# Side-chain swaps in a minibinder against FitB

This site on FitB, a probable ribonuclease from Pseudomonadota, posed a mixed chemical problem. Leucines and aromatic rings lay close to arginines and asparagines, so a binder had to deal with oily, charged and hydrogen-bonding groups on one largely helical surface. All structures and binding effects described here came from computation, and none was measured.

Target sequence: MYRYLFDTNIVSELYKLRNDKMDVNVRQWLRGVNPSQTNISCITLSEIKTGILLKARKDKEQSDRLNDWFENNVLKAYQTKAFVVNNDIALLASEYHIPNKMDLNDAYIAATAKYHNLILVTRNTKDFIRCDVRLFNPFETA

Starting 70-residue minibinder: SFISKKDRKKLDKILDKIDKGKADASDGVDAIDKTFPDGKDLDAIQLAAEEIYEHLSENQKTWWALLGYN

Modelled complex:
Amino acid sequence: MYRYLFDTNIVSELYKLRNDKMDVNVRQWLRGVNPSQTNISCITLSEIKTGILLKARKDKEQSDRLNDWFENNVLKAYQTKAFVVNNDIALLASEYHIPNKMDLNDAYIAATAKYHNLILVTRNTKDFIRCDVRLFNPFETA
Amino acid sequence: SFISKKDRKKLDKILDKIDKGKADASDGVDAIDKTFPDGKDLDAIQLAAEEIYEHLSENQKTWWALLGYN
Repeated sequence: MYRYLFDTNIVSELYKLRNDKMDVNVRQWLRGVNPSQTNISCITLSEIKTGILLKARKDKEQSDRLNDWFENNVLKAYQTKAFVVNNDIALLASEYHIPNKMDLNDAYIAATAKYHNLILVTRNTKDFIRCDVRLFNPFETA
Repeated sequence: SFISKKDRKKLDKILDKIDKGKADASDGVDAIDKTFPDGKDLDAIQLAAEEIYEHLSENQKTWWALLGYN
């Protein structure tokens, strides 16, 4: 049973382990996490791939390294289990645009966490305050 | 592929810690990065990664999918 939904920032932080650049609080928190309880939205797959494709326009070598990581690590772990945006999630996400419109992708990610009753793990908890979803920021000390 | 005696000692140390439950998948990645800091010995890195993977618990093999050399 899943417990955590990782937003795109958290998945991107995992890449930083290899260069000894992962945030120390995130790394320490991950040591206590059961990885079978973690998941992502298909929206996060799209955000990561989009960022890699945009990066190729300015730094092809780094884009290729990121794409190798995406295919060999992110897709290996999540491609078959990532949550799709179903009709219920899409309609729930629409409610988050009232009273003020939010980022479309953030709304889908928050709705995914709410629909599946998961803790949304994110650096940007302020962006999700109105979504009535459980939030956790692993960059801050417990 | 050739792994020097010094590099073999570094790898055996992390394997022993993993076997004793004193190190996890992220420590295995650190050990590879410290043993092969320029990242150019791809065959040696792959052999070390496969050996570390085989010593990990099932929970840590799942972390290896996200963190490790695949």

Each trial was built on and compared with the baseline, the best design up to that point. Residues belong to the binder unless marked as the target's.

## Trial 1: N59A/N70Q

N59, in helix 4, rested on target P35. The terminal N70 touched target N72 and K76 and hydrogen-bonded to the former's backbone. Predicted affinity fell sharply. No reliable pose emerged, so the effects of trimming one side chain and lengthening the other remained unclear.

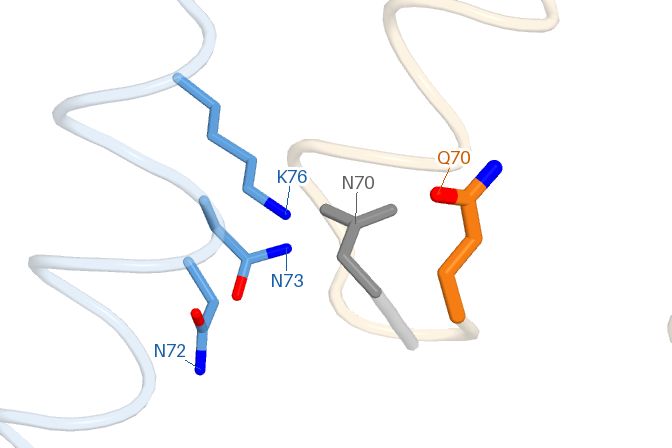
N70Q is shown with the old side chain gray, the new one orange, and target N72, N73 and K76 blue. Here and below, any dashes link polar atoms that lie close in one sampled model; the discussion ignores those that don't recur across predictions.

## Trial 2: S26R/N70S

S26, in helix 2, touched target L17 and hydrogen-bonded to target R27, while N70 met target N72 and K76. Computed binding went far down, leaving the placement uncertain. An arginine facing the target's own arginines may have been repelled.

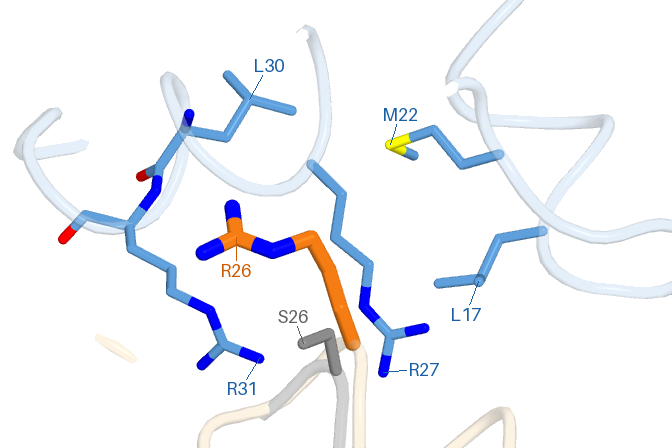
S26R is shown with target L17, R27 and R31.

## Trial 3: D30M/N70L

D30, in helix 2, formed a salt bridge with target R27 near the like-charged target D20. N70 bonded to the backbone of target N72. The modelled interaction got much weaker and lacked a dependable geometry. Losing polar partners perhaps outweighed any relief from repulsion.

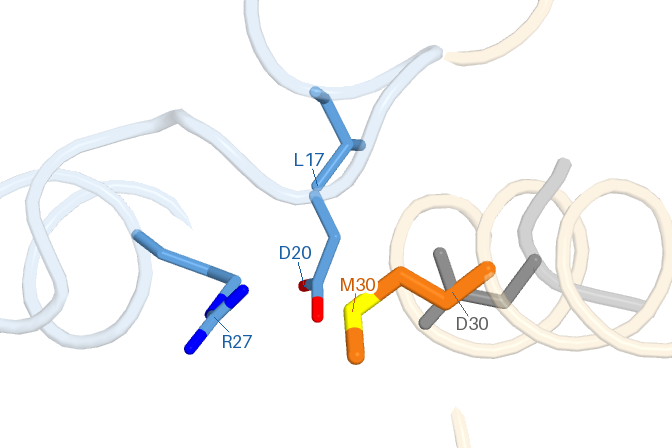
D30M appears beside target L17, D20 and R27.

## Trial 4: D24N/L66M

Loop residue D24 paired with target R31, and L66, in helix 4, nestled against target L14, A77 and Y78. Predicted affinity decreased greatly, with no trustworthy pose. Either the lost charge or the more flexible methionine could have been responsible.

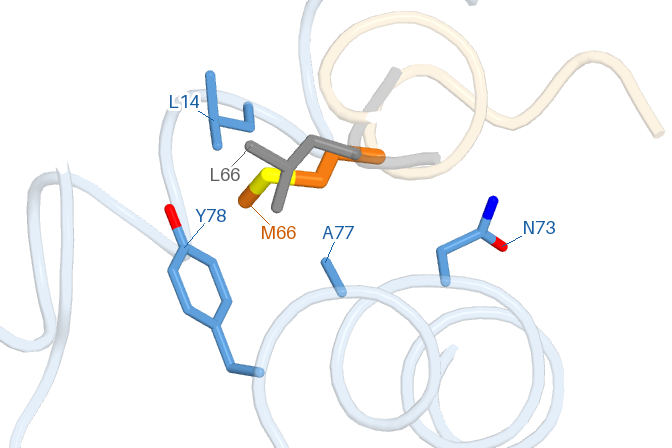
L66M is drawn among target L14, A77 and Y78.

## Trial 5: L66P/L67Y

Both helix 4 leucines touched target L14, with L66 also reaching target A77 and Y78, and L67 target L17. Computed binding went down steeply, and new contacts could not be assigned. Proline lacks a backbone NH and may have distorted the helix, though the swaps were not separated.

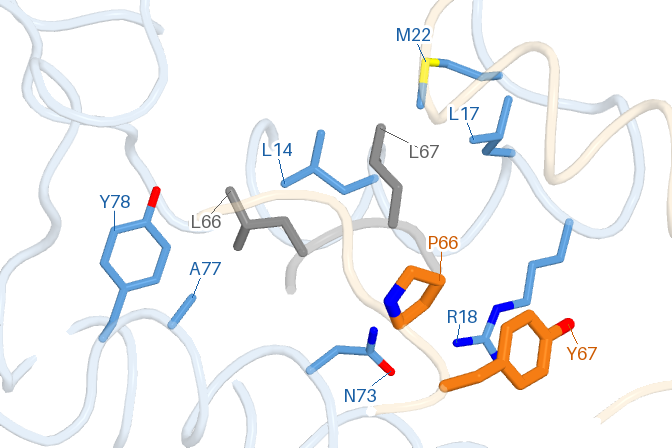
L66P/L67Y is overlaid on the baseline pose near target L14, L17, A77 and Y78.

## Trial 6: L66E/Y69F

L66 occupied the patch around target L14, A77 and Y78, while Y69, in the terminal loop, leaned on target R18. The result was a much weaker modelled interaction without a settled pose. Burying a carboxylate against nonpolar groups was a plausible cost.

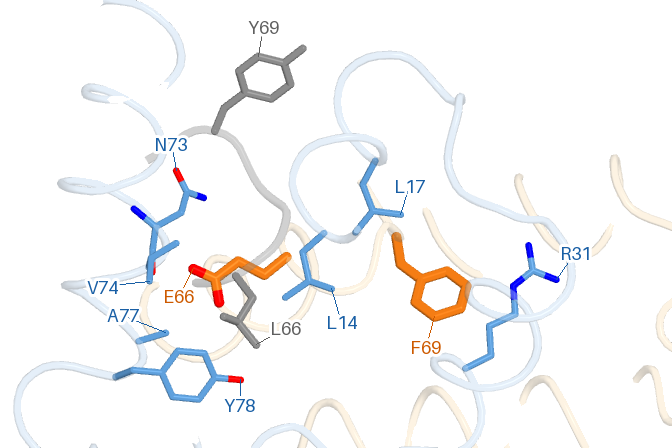
L66E/Y69F is shown with target L14, V74, A77 and Y78.

## Trial 7: D24K/T62V

D24 made a salt bridge to target R31, and T62, in helix 4, contacted target P35. Predicted affinity fell a long way. The binder could not be placed reliably, but reversing the charge probably turned attraction to the arginine into repulsion.

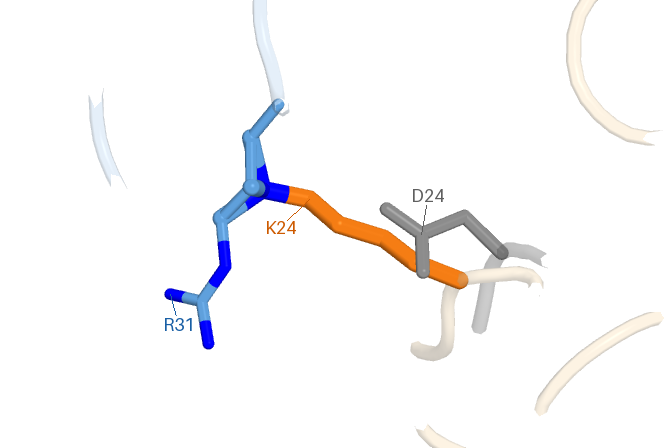
D24K is drawn with target R31.

## Trial 8: L66I/L67E

Together, L66 and L67 covered target L14, L17, A77 and Y78. Computed binding went down heavily, and no clear arrangement emerged. Glutamate likely suited the target's leucines poorly, and isoleucine's branching near the backbone may also have interfered.

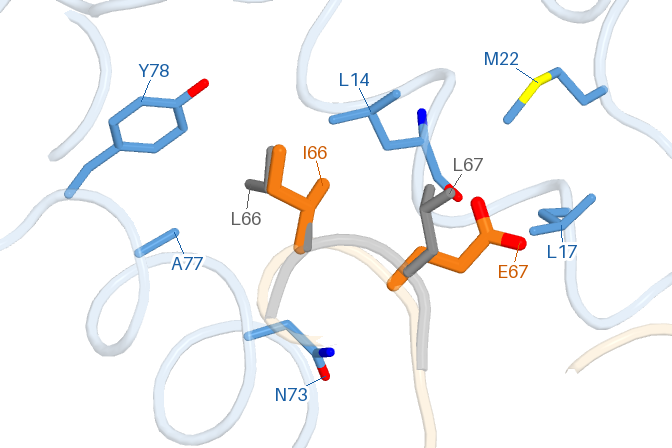
L66I/L67E is laid onto the baseline pose beside target L14, L17, A77 and Y78.

## Trial 9: D24E/L66F

D24 paired with target R31, and L66 fitted against target L14, A77 and Y78. A large decrease in predicted affinity followed, with the pose unresolved. Since charge and hydrophobicity were preserved, size or shape at either position was the likely problem.

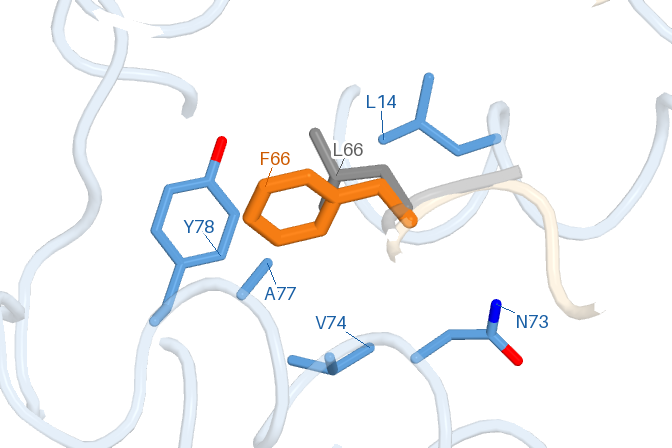
L66F is superimposed on the baseline pose among target L14, A77 and Y78.

## Trial 10: V29L/N59S

V29, in helix 2, touched target L17, and N59 lay against target P35. The modelled interaction got far weaker. Leucine may have crowded its neighbour, or serine fallen short, but there was no credible pose to check.

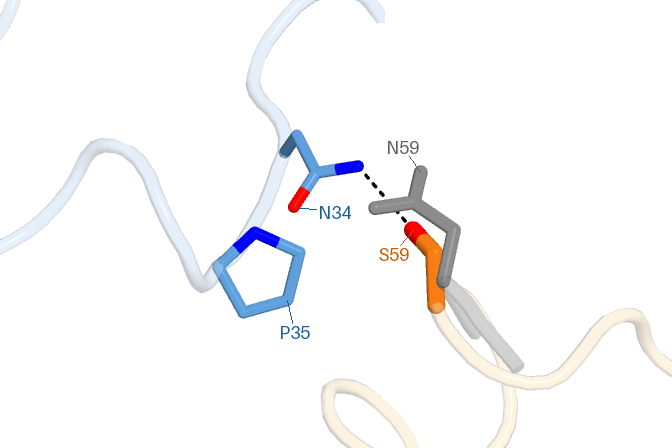
N59S appears with target N34 and P35.

## Trial 11: D24T/N70S

D24 offered its charge to target R31, while N70 contacted target N72 and K76. Predicted affinity fell steeply, and the binding geometry was uncertain. Threonine could not preserve the salt bridge, which possibly contributed. The starting design was still the baseline.

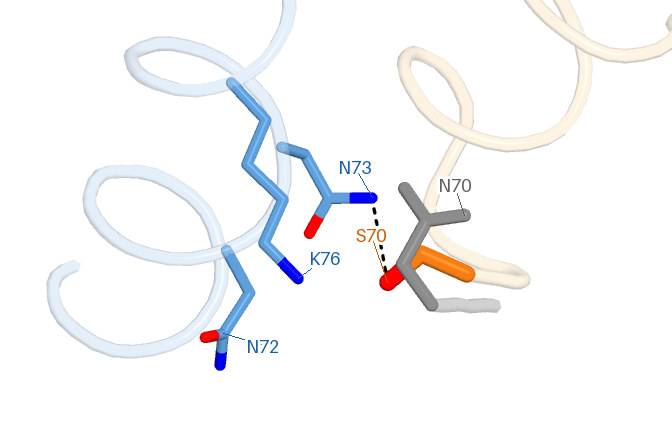
N70S is shown near target N72, N73 and K76.

## Trial 12: D33N/L67Y

D33, in helix 2, only grazed target L17 and R18, while L67 rested on target L14 and L17. Predicted affinity rose, and both swaps entered the baseline.

N33 hydrogen-bonded to the backbone of target R18, and Y67 kept the leucine's partners. Elsewhere, D24 settled against target R31 and W63 reached target F6, while N70 left target K76. Unlike aspartate, asparagine can donate a hydrogen bond to a backbone carbonyl, which may have helped. Tyrosine's acceptance here also pointed to proline as the likelier problem in trial 5.

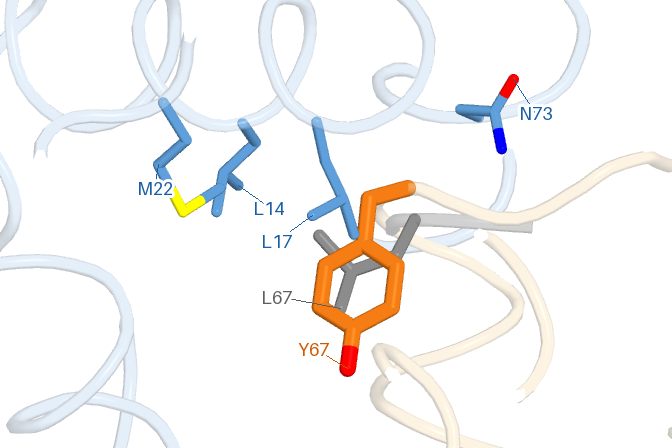
L67Y is drawn with target L14, L17 and M22.

## Trial 13: D16K/L47E

Neither D16, in helix 1, nor L47, in helix 3, made lasting contact with the target. Computed binding went up, and the pair was carried forward.

The new side chains also stayed off the interface. However, W63 gained contact with target L14 and Y67 with target M22, while G68 lost its backbone hydrogen bond to target N73. The contacts did not explain how the swaps acted, although an indirect effect on the binder's fold was possible.

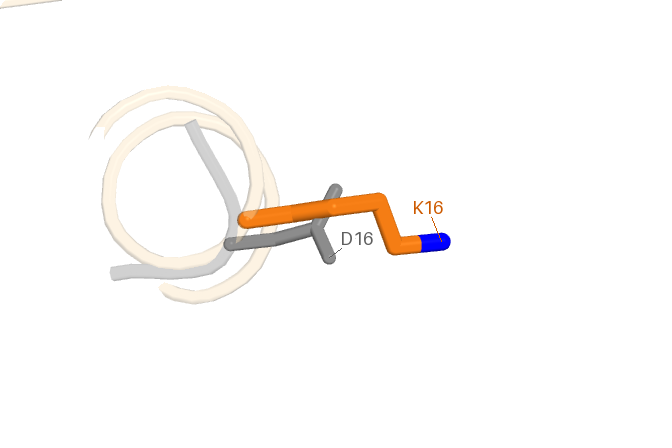
D16K is shown with no target residue near enough to draw.

## Trial 14: D30E/A65S

D30 paired with target R27 while lying near target D20, and A65, in helix 4, made a backbone hydrogen bond to target N73. The modelled interaction got stronger, making this variant the baseline.

E30 kept the salt bridge, lay along target R27 and no longer sat close to target D20. S65 retained the backbone bond and added a side-chain hydrogen bond to target N73, while N33 gained one to the backbone of target L17. The longer acid and the new hydroxyl were both plausible contributors, but neither was tested alone.

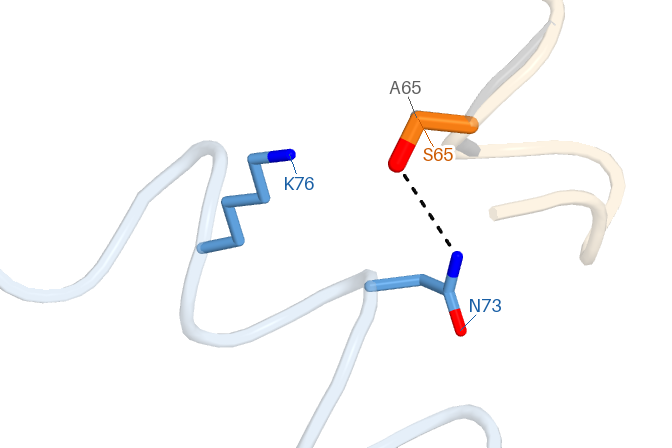
A65S appears beside target N73 and K76.

## Trial 15: S26F/D27A

In helix 2, S26 touched and hydrogen-bonded to target R27, and D27 formed salt bridges with target R27 and R31. Predicted affinity decreased sharply, so the baseline stood.

F26 lay against target L17, R27 and R31 without serine's hydrogen bonds, and A27 had no persistent partner. V29 also lost contact with target R18, and N33 its bond to target L17. The added nonpolar contact apparently could not replace the polar network around the arginines.

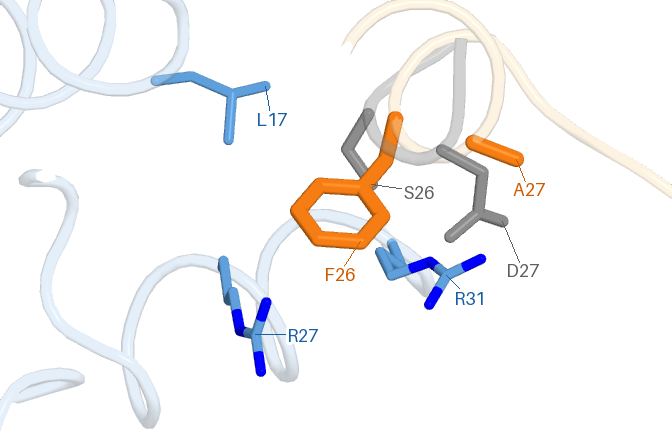
S26F/D27A is shown with target L17, R27 and R31.

## Trial 16: D27E/L66K

D27 bridged target R27 and R31. L66 touched target L14, A77 and Y78 and made a backbone hydrogen bond to target W69. Computed binding went far down, and neither swap was kept. No pose was dependable, but lysine's charge probably suited the nonpolar patch poorly, and the longer acid may have misaligned the salt bridges.

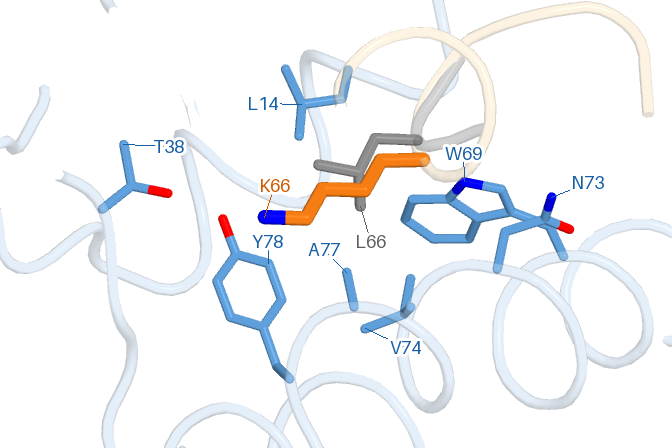
L66K is overlaid on the baseline pose near target L14, W69, A77 and Y78.

## The design with D16K/D30E/D33N/L47E/A65S/L67Y

The best design came from trial 14, and its predicted affinity was far above that of the start.

Final sequence: SFISKKDRKKLDKILKKIDKGKADASDGVEAINKTFPDGKDLDAIQEAAEEIYEHLSENQKTWWSLYGYN

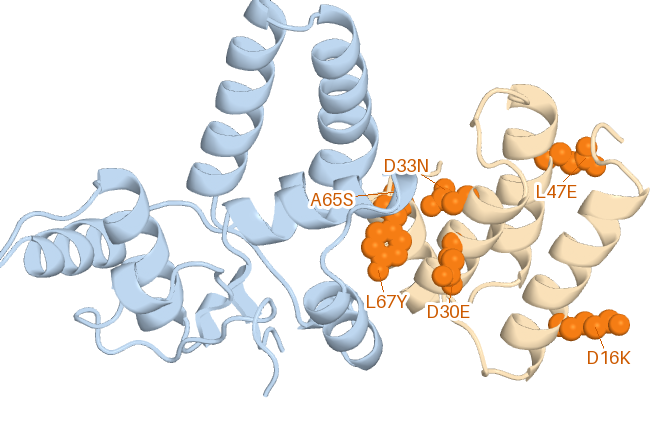
The whole final complex is shown with the target pale blue, the binder pale orange and the side chains changed from the start as orange spheres.

## What FitB wanted from a binder

The predictions favored acidic and small polar side chains facing target R27 and R31, supplied by D24, S26, D27 and E30. Nearby, V29 covered target L17 and R18, and the amide of N33 engaged the target's backbone.

On helix 4, they favored a hydrophobic face. W63, which was never varied, spanned target F6, L14, L30, V33 and P35. L66 met target L14, A77 and Y78, and Y67 covered target L14, L17 and M22. Polar residues lined the edges, with N59 and T62 at target P35, and S65 and N70 bonding to target N73.

The predictions argued against removing acids or adding positive charge opposite the arginines, and against charge or proline in the hydrophobic face. Every variant that altered D24, S26, D27, N59, L66 or N70 had much weaker computed binding, even when the change was conservative. Because all swaps came in pairs, this supported keeping those residues without proving any one of them essential.